# Interface mutations in a minibinder against pyridoxine 5'-phosphate oxidase

The target was pyridoxine 5'-phosphate oxidase from Actinomycetes.

Target sequence: MITSSTTFGSDTAHPDTDPTDPLALAKEWLPEHEDGLRPLMALSTTDLDGYPDVRHVLLSAFDGAAFYFNTDVRSRKTAQLESDPRAALALVWPDIGRQLVVQGDVHRVSDEEAASVFQQRSRYLQLLAWVNDDQTARMPLAERRDAWERFAEAHPPGSLLLAPPSWYGYKIAPRRMTFWRGDSDGPSNRLEYRYIANAWTLDRLAG

Starting binder sequence: MKLTFNEVVEEVVEKIDEKHPDDEFDDVEAELFELFDTYEPVDDPPAFGEDEYDRAEYLLDHLEAAWKERRKRR

Structure prediction before any mutation:
Amino acid sequence: MITSSTTFGSDTAHPDTDPTDPLALAKEWLPEHEDGLRPLMALSTTDLDGYPDVRHVLLSAFDGAAFYFNTDVRSRKTAQLESDPRAALALVWPDIGRQLVVQGDVHRVSDEEAASVFQQRSRYLQLLAWVNDDQTARMPLAERRDAWERFAEAHPPGSLLLAPPSWYGYKIAPRRMTFWRGDSDGPSNRLEYRYIANAWTLDRLAG
Amino acid sequence: MKLTFNEVVEEVVEKIDEKHPDDEFDDVEAELFELFDTYEPVDDPPAFGEDEYDRAEYLLDHLEAAWKERRKRR
Repeated sequence: MITSSTTFGSDTAHPDTDPTDPLALAKEWLPEHEDGLRPLMALSTTDLDGYPDVRHVLLSAFDGAAFYFNTDVRSRKTAQLESDPRAALALVWPDIGRQLVVQGDVHRVSDEEAASVFQQRSRYLQLLAWVNDDQTARMPLAERRDAWERFAEAHPPGSLLLAPPSWYGYKIAPRRMTFWRGDSDGPSNRLEYRYIANAWTLDRLAG
Repeated sequence: MKLTFNEVVEEVVEKIDEKHPDDEFDDVEAELFELFDTYEPVDDPPAFGEDEYDRAEYLLDHLEAAWKERRKRR
């Protein structure tokens, strides 16, 4: 028995005409909605040997032009992006039948911009960026707790805590954006936008 | 007892809210995280693979959302 079409959501809010601006459409799909949760995305990069690599990262922001994320400078993805600054991301909203795939060029944000993002984080997340590394993760729980408490005590709420040197920000400038919508009343569809000659060109594809 | 990620979030929030009924989320963030870490959710979120940063933000977002929802219903 095949039942997959009834277990995956559909997006019944199709517009009558296709949007001309995929960045505006992405802004509509991404959270400034009421639940406030930042989405997980699959981020694909090119490994140093040319093989694809992928992991989940948190989309920290979309500013209407680029997709942002933060990472540790020592991570594998950082070495990969410094070698080959091209990436793809994928976002899935299964409950409402939506998927967004973006291919683009990766740029490091300025240290000033990354520091500004860090300053907006809760104190807990600021502390975490300083005290939760691979070496700390290997410690017994009691020792990790002690290291955390000592650092937190040295940096009480309201005091200035600067971003660690390992705090990197990146943005993905899109060159291709593909919007998939499920439809419980008919076939799913895809709108694919490619940035060509300083304009977005739309292809409507089968879903 | 085996709980999903979301069930653990709800249970942790409930326990900390009951223990600290007059505290706000910012006051109890660390305790929420520590209590969550004593559980083993059956569907722990996908491995981020390379550092714990994204998982911690993902978890904290879910804890905060659940905290706010519970406080609306008190």

All structures and changes in binding described here were computed, not measured.

## Round 1: His62Arg

His62, in the binder's third helix, rested against target Leu37 and was mutated to arginine. Predicted affinity was far lower, and the parent sequence was kept. The variant could not be placed reliably on the target, leaving its contacts unknown. A long, positive side chain may be poorly suited to a site next to target Arg38.

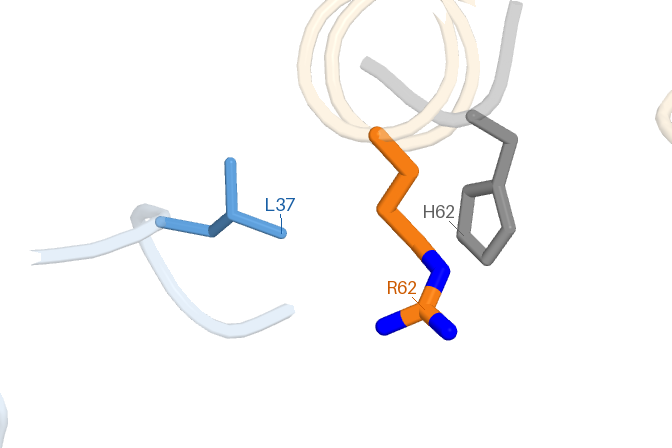
His62Arg beside target Leu37, with the old side chain in gray, the new one in orange and the target in blue. Only one of the repeated predictions is pictured each time, with dashes for its possible hydrogen bonds; the text follows the consensus of the predictions, so the two can differ.

## Round 2: Tyr53Val

Valine replaced Tyr53 of helix 3, which contacted target Asn70, Arg121 and Trp167 and hydrogen-bonded to Arg121. The variant ranked about level with the parent sequence and was not retained. Val53 lay against target Leu128 instead, while binder Ala56 lost its contact there and binder Glu50 was no longer close to the like charge of target Asp53. New nonpolar packing and reduced repulsion may have offset the loss of the ring.

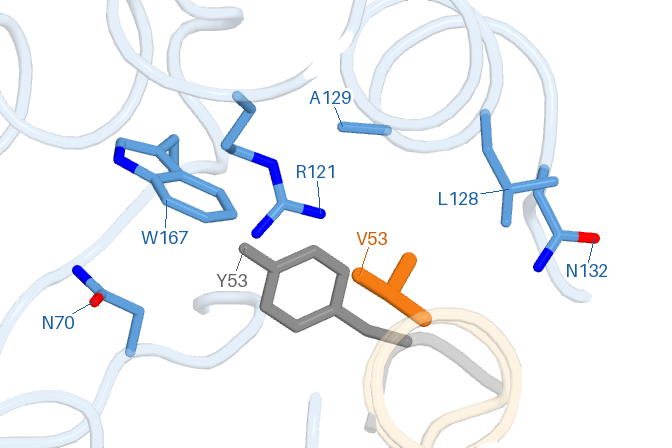
Tyr53Val with target Asn70, Arg121, Leu128 and Trp167.

## Round 3: Glu52Val

Glu52 of helix 3, which only grazed target Asn132, was changed to valine. Predicted affinity was essentially unchanged, so the glutamate stayed. Val52 packed against Asn132, but binder Tyr53 lost contact with target Asn70, and these small changes may have cancelled.

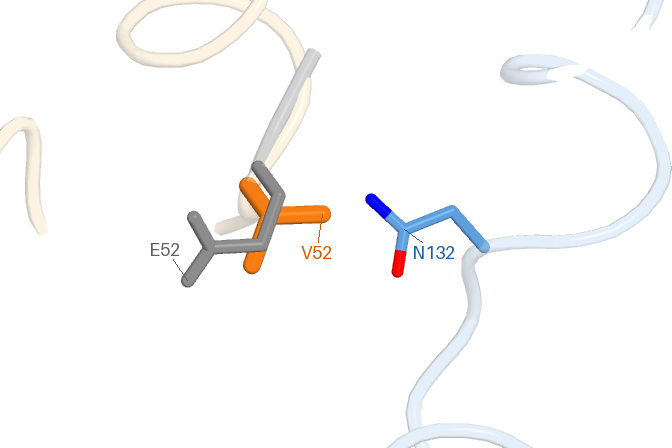
Glu52Val beside target Asn132.

## Round 4: Asp51Gly

Asp51, in the binder loop preceding helix 3, formed a hydrogen bond with target Thr71 and a salt bridge with target Lys77. With glycine there, the design was less likely to bind, by the model, and was set aside. No dependable binding arrangement emerged. Glycine can make neither side-chain interaction and may also have loosened the loop.

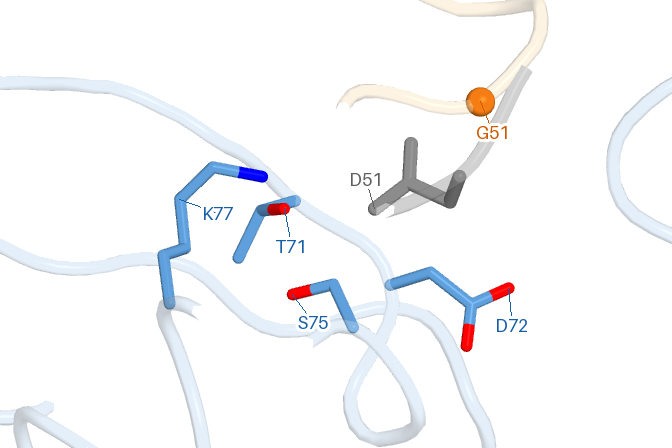
Asp51Gly with target Thr71, Asp72, Ser75 and Lys77.

## Round 5: Glu34Val

Valine was substituted for Glu34, a helix 2 residue in marginal contact with target Arg145. The modelled interface neither improved nor deteriorated, and the parent sequence stood. Val34 had no persistent partner, suggesting that this position contributed little. Elsewhere, binder Tyr53 exchanged target Asn70 for Leu125, and binder Ala56 left target Leu128.

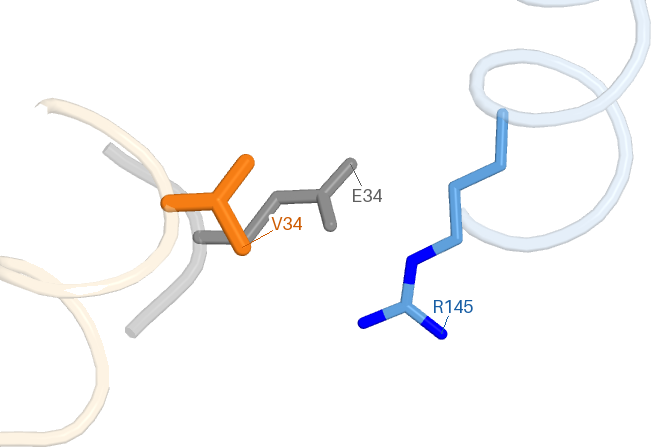
Glu34Val beside target Arg145.

## Round 6: Glu34Gln

The same glutamate near target Arg145 was changed to glutamine, which is similar in size but neutral. The ranking hardly moved, and the mutation was dropped. Gln34 made no lasting contact, although several contacts shifted elsewhere. Together, the two variants implied that the charge at position 34 was dispensable.

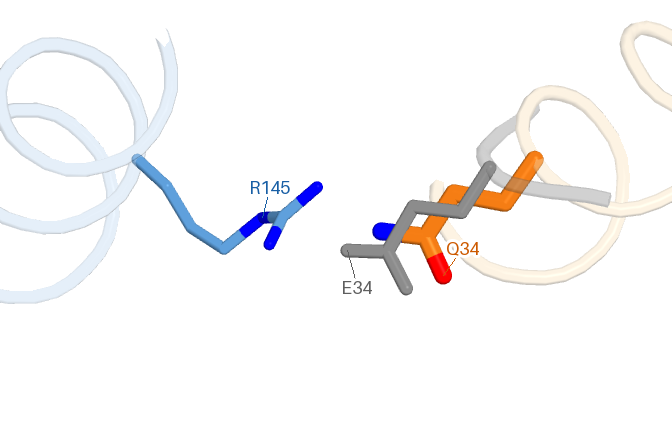
Glu34Gln beside target Arg145.

## Round 7: Gly49Val

Gly49, a binder loop residue with no stable target contact, was mutated to valine. The modelled interface improved greatly, and this variant became the parent sequence. Val49 took over from binder Phe48 in packing against target Leu40. Binder Tyr53 gained contact with target Leu125, and binder Glu50 moved away from target Arg76 and the like-charged Asp53. The branched side chain probably supplied a good hydrophobic partner for Leu40 while restricting a flexible loop.

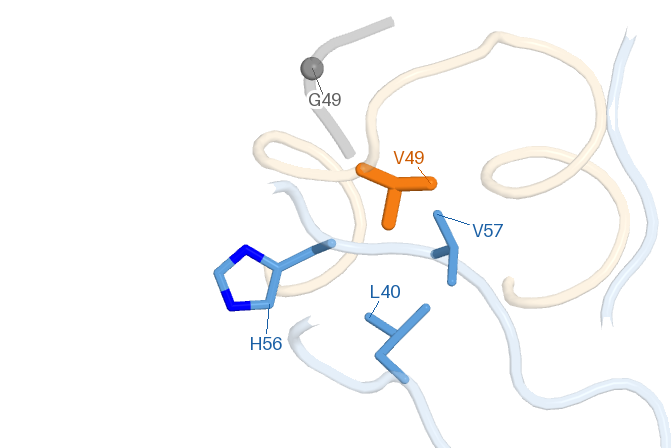
Gly49Val with target Leu40, His56 and Val57, with the old binder superimposed on the new pose.

## Round 8: Phe33Ile

Phe33 of helix 2 lay against target Tyr124 and was replaced by isoleucine. Predicted affinity was higher, and the mutation was carried forward with Gly49Val. Ile33 touched the same tyrosine, so the contacts did not explain the gain. The smaller hydrophobic side chain may simply have fitted the ring better.

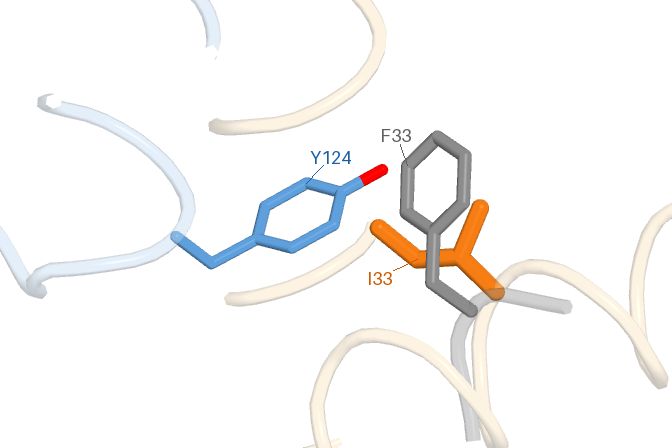
Phe33Ile beside target Tyr124.

## Round 9: Glu57Asp

Glu57 of helix 3 formed salt bridges with target Arg38 and Arg121 and packed against both, as well as target Leu58 and Leu125. Shortened to aspartate, it gave a design expected to be a weaker binder, which was not kept. Asp57 held both salt bridges but packed only against Arg38. Binder Glu52, Tyr53 and Tyr58 each lost a contact with a target leucine, although contacts were gained at target Thr71 and Lys77. Charge alone was apparently insufficient without the reach of glutamate.

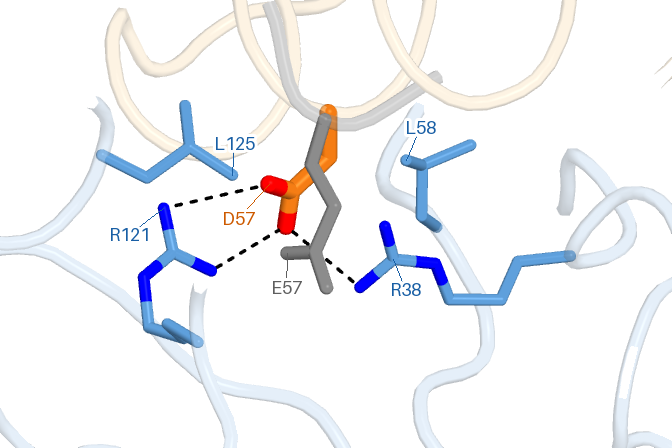
Glu57Asp with target Arg38, Leu58, Arg121 and Leu125.

## Round 10: Glu29Phe

Phenylalanine replaced Glu29 of helix 2, which hydrogen-bonded to target Ser122 and leaned on target Tyr124. The variant ranked far worse than the parent sequence and was discarded. Phe29 still touched Tyr124, but the hydrogen bond was gone, as were the contacts of binder Ala30 with Tyr124 and binder Glu52 with target Leu128. These losses evidently outweighed a new salt bridge from binder Glu34 to target Arg145.

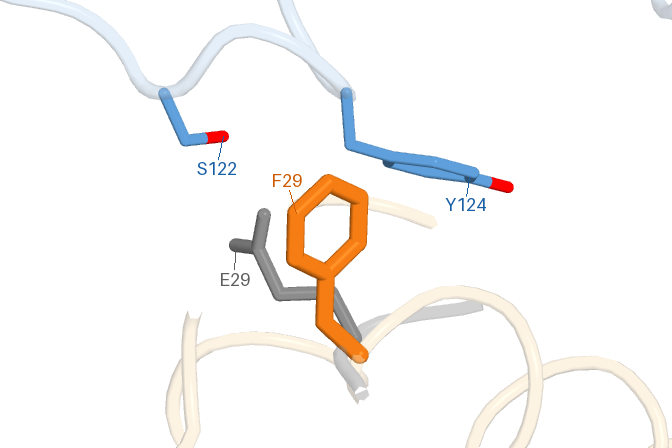
Glu29Phe with target Ser122 and Tyr124.

## Round 11: Pro45Trp

Pro45, in the binder loop, just brushed target Leu40 and was mutated to tryptophan. By the model, binding was about as likely as before, and proline was retained. Trp45 found no consistent partner, though binder Pro46 now packed against Leu40 and binder Val49 against target His56. The large ring probably added little because it did not settle on the target.

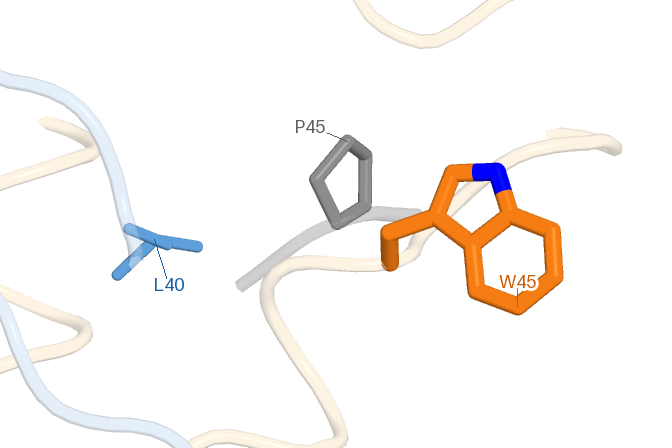
Pro45Trp beside target Leu40.

## Round 12: Glu29Tyr

Binder Glu29, the partner of target Ser122 and Tyr124, was next changed to tyrosine. The modelled interface deteriorated sharply, leaving the parent sequence in place. Tyr29 packed against Tyr124 and hydrogen-bonded to its backbone, but the Ser122 bond was lost, and binder Ala30 and Leu60 both parted from Tyr124. Both aromatic variants thus suggested that a bulky ring here sacrificed a useful hydrogen bond and disturbed the surrounding packing.

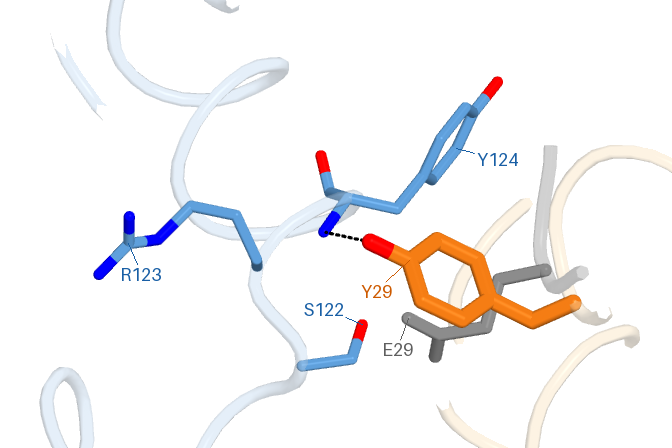
Glu29Tyr with target Ser122, Arg123 and Tyr124.

## Round 13: Glu50Leu

Leucine was introduced at binder loop residue Glu50, which packed against target Arg55, formed salt bridges with Arg55 and Lys77, and shared a backbone hydrogen bond with target His56. Predicted affinity was lower, and the mutation was rejected. Leu50 gave up these interactions for contacts with target Leu40, His56 and Val57, while binder Val49 shifted from Leu40 to His56. The new packing probably could not repay the lost polar interactions.

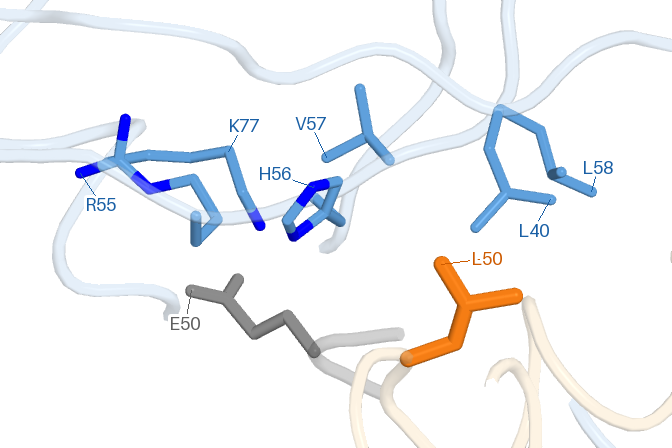
Glu50Leu with target Leu40, Arg55, His56, Val57 and Lys77.

## Round 14: Tyr58Phe

Tyr58 of helix 3 sat against target Leu40 and Leu58 and was changed to phenylalanine. The two designs ranked alike, and tyrosine remained. Phe58 contacted the same leucines, suggesting that the ring did the packing and the hydroxyl added little.

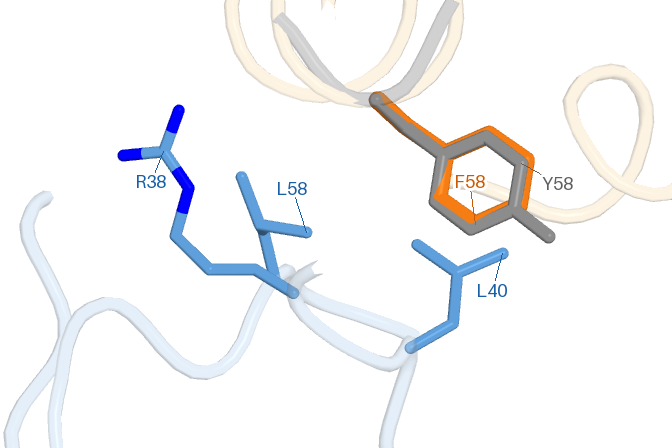
Tyr58Phe with target Arg38, Leu40 and Leu58.

## Round 15: Glu57Leu

Binder Glu57, which bridged target Arg38 and Arg121 and touched target Leu58 and Leu125, was replaced by leucine. The design ranked worse and was not pursued. Leu57 preserved the packing with Arg38 and both leucines but could form no salt bridge, while binder Tyr53 gained a hydrogen bond to Arg121. Taken with Glu57Asp, this suggested that the position needed both negative charge and length.

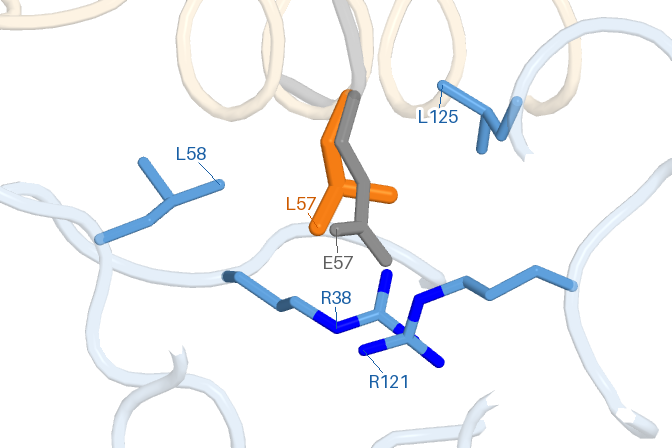
Glu57Leu with target Arg38, Leu58, Arg121 and Leu125.

## Round 16: Pro46Ala

Alanine replaced Pro46, a binder loop residue in glancing contact with target Leu40. The result was expected to be a stronger binder, and the mutation joined Gly49Val and Phe33Ile in the parent sequence. Ala46 touched Leu40 just as lightly, so the contacts offered no explanation. Removing the backbone constraint of proline may have let the loop sit more comfortably.

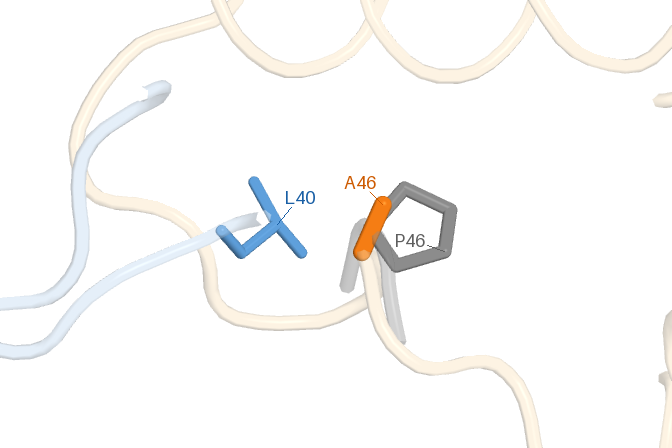
Pro46Ala beside target Leu40.

## Round 17: Glu50Asp

Binder Glu50, paired with target Arg55 and Lys77 and backbone-bonded to target His56, was shortened to aspartate. Predicted affinity stayed about the same, and the parent sequence was kept. Asp50 lost the Arg55 salt bridge but retained the Arg55 packing, the His56 bond and the Lys77 salt bridge. Given the leucine result, an acidic group seemed to matter more here than length.

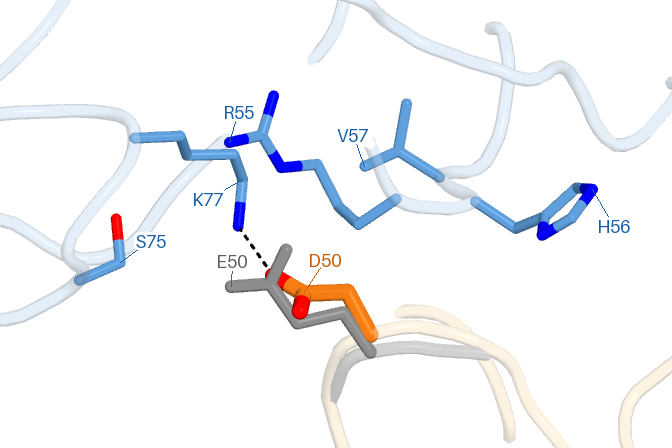
Glu50Asp with target Arg55, His56 and Lys77.

## Final design and interface requirements

The best design, Phe33Ile/Pro46Ala/Gly49Val, ranked far better than the starting sequence, and its interface was predicted with confidence.

Final binder sequence: MKLTFNEVVEEVVEKIDEKHPDDEFDDVEAELIELFDTYEPVDDPAAFVEDEYDRAEYLLDHLEAAWKERRKRR

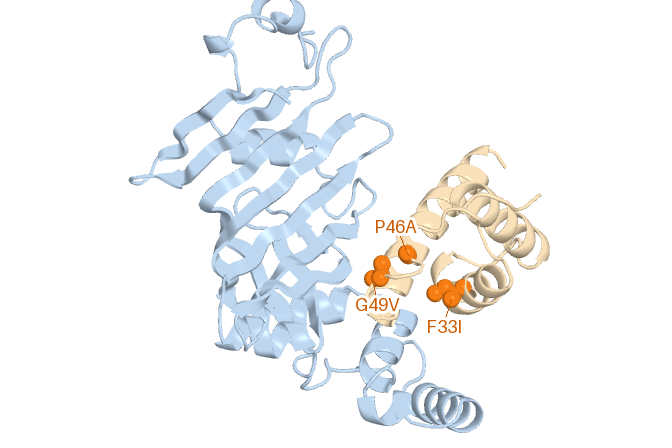
The final complex, with the target in pale blue, the binder in pale orange and the Phe33Ile/Pro46Ala/Gly49Val side chains as orange spheres.

The predictions favored acidic residues facing the target's basic side chains, interspersed with hydrophobic packing. In helix 3, glutamate was preferred at binder position 57, where it reached target Arg38 and Arg121 while packing against two leucines. Binder Asp61 and Glu52 added salt bridges to target Arg38 and Arg144, respectively. Binder Tyr53, Tyr58 and Leu60 covered nonpolar surface, with valine tolerated at 53 and phenylalanine at 58.

In the binder loop, the model favored valine at 49 against target Leu40, alanine over proline at 46, and either acid at 50 facing target Lys77. In helix 2, it favored isoleucine at 33 against target Tyr124 and glutamate at 29 bonded to target Ser122. The changes it disfavored were aromatic rings at binder position 29 and arginine in place of His62, both strongly, along with leucine at 50, glycine at 51, and aspartate or leucine at 57.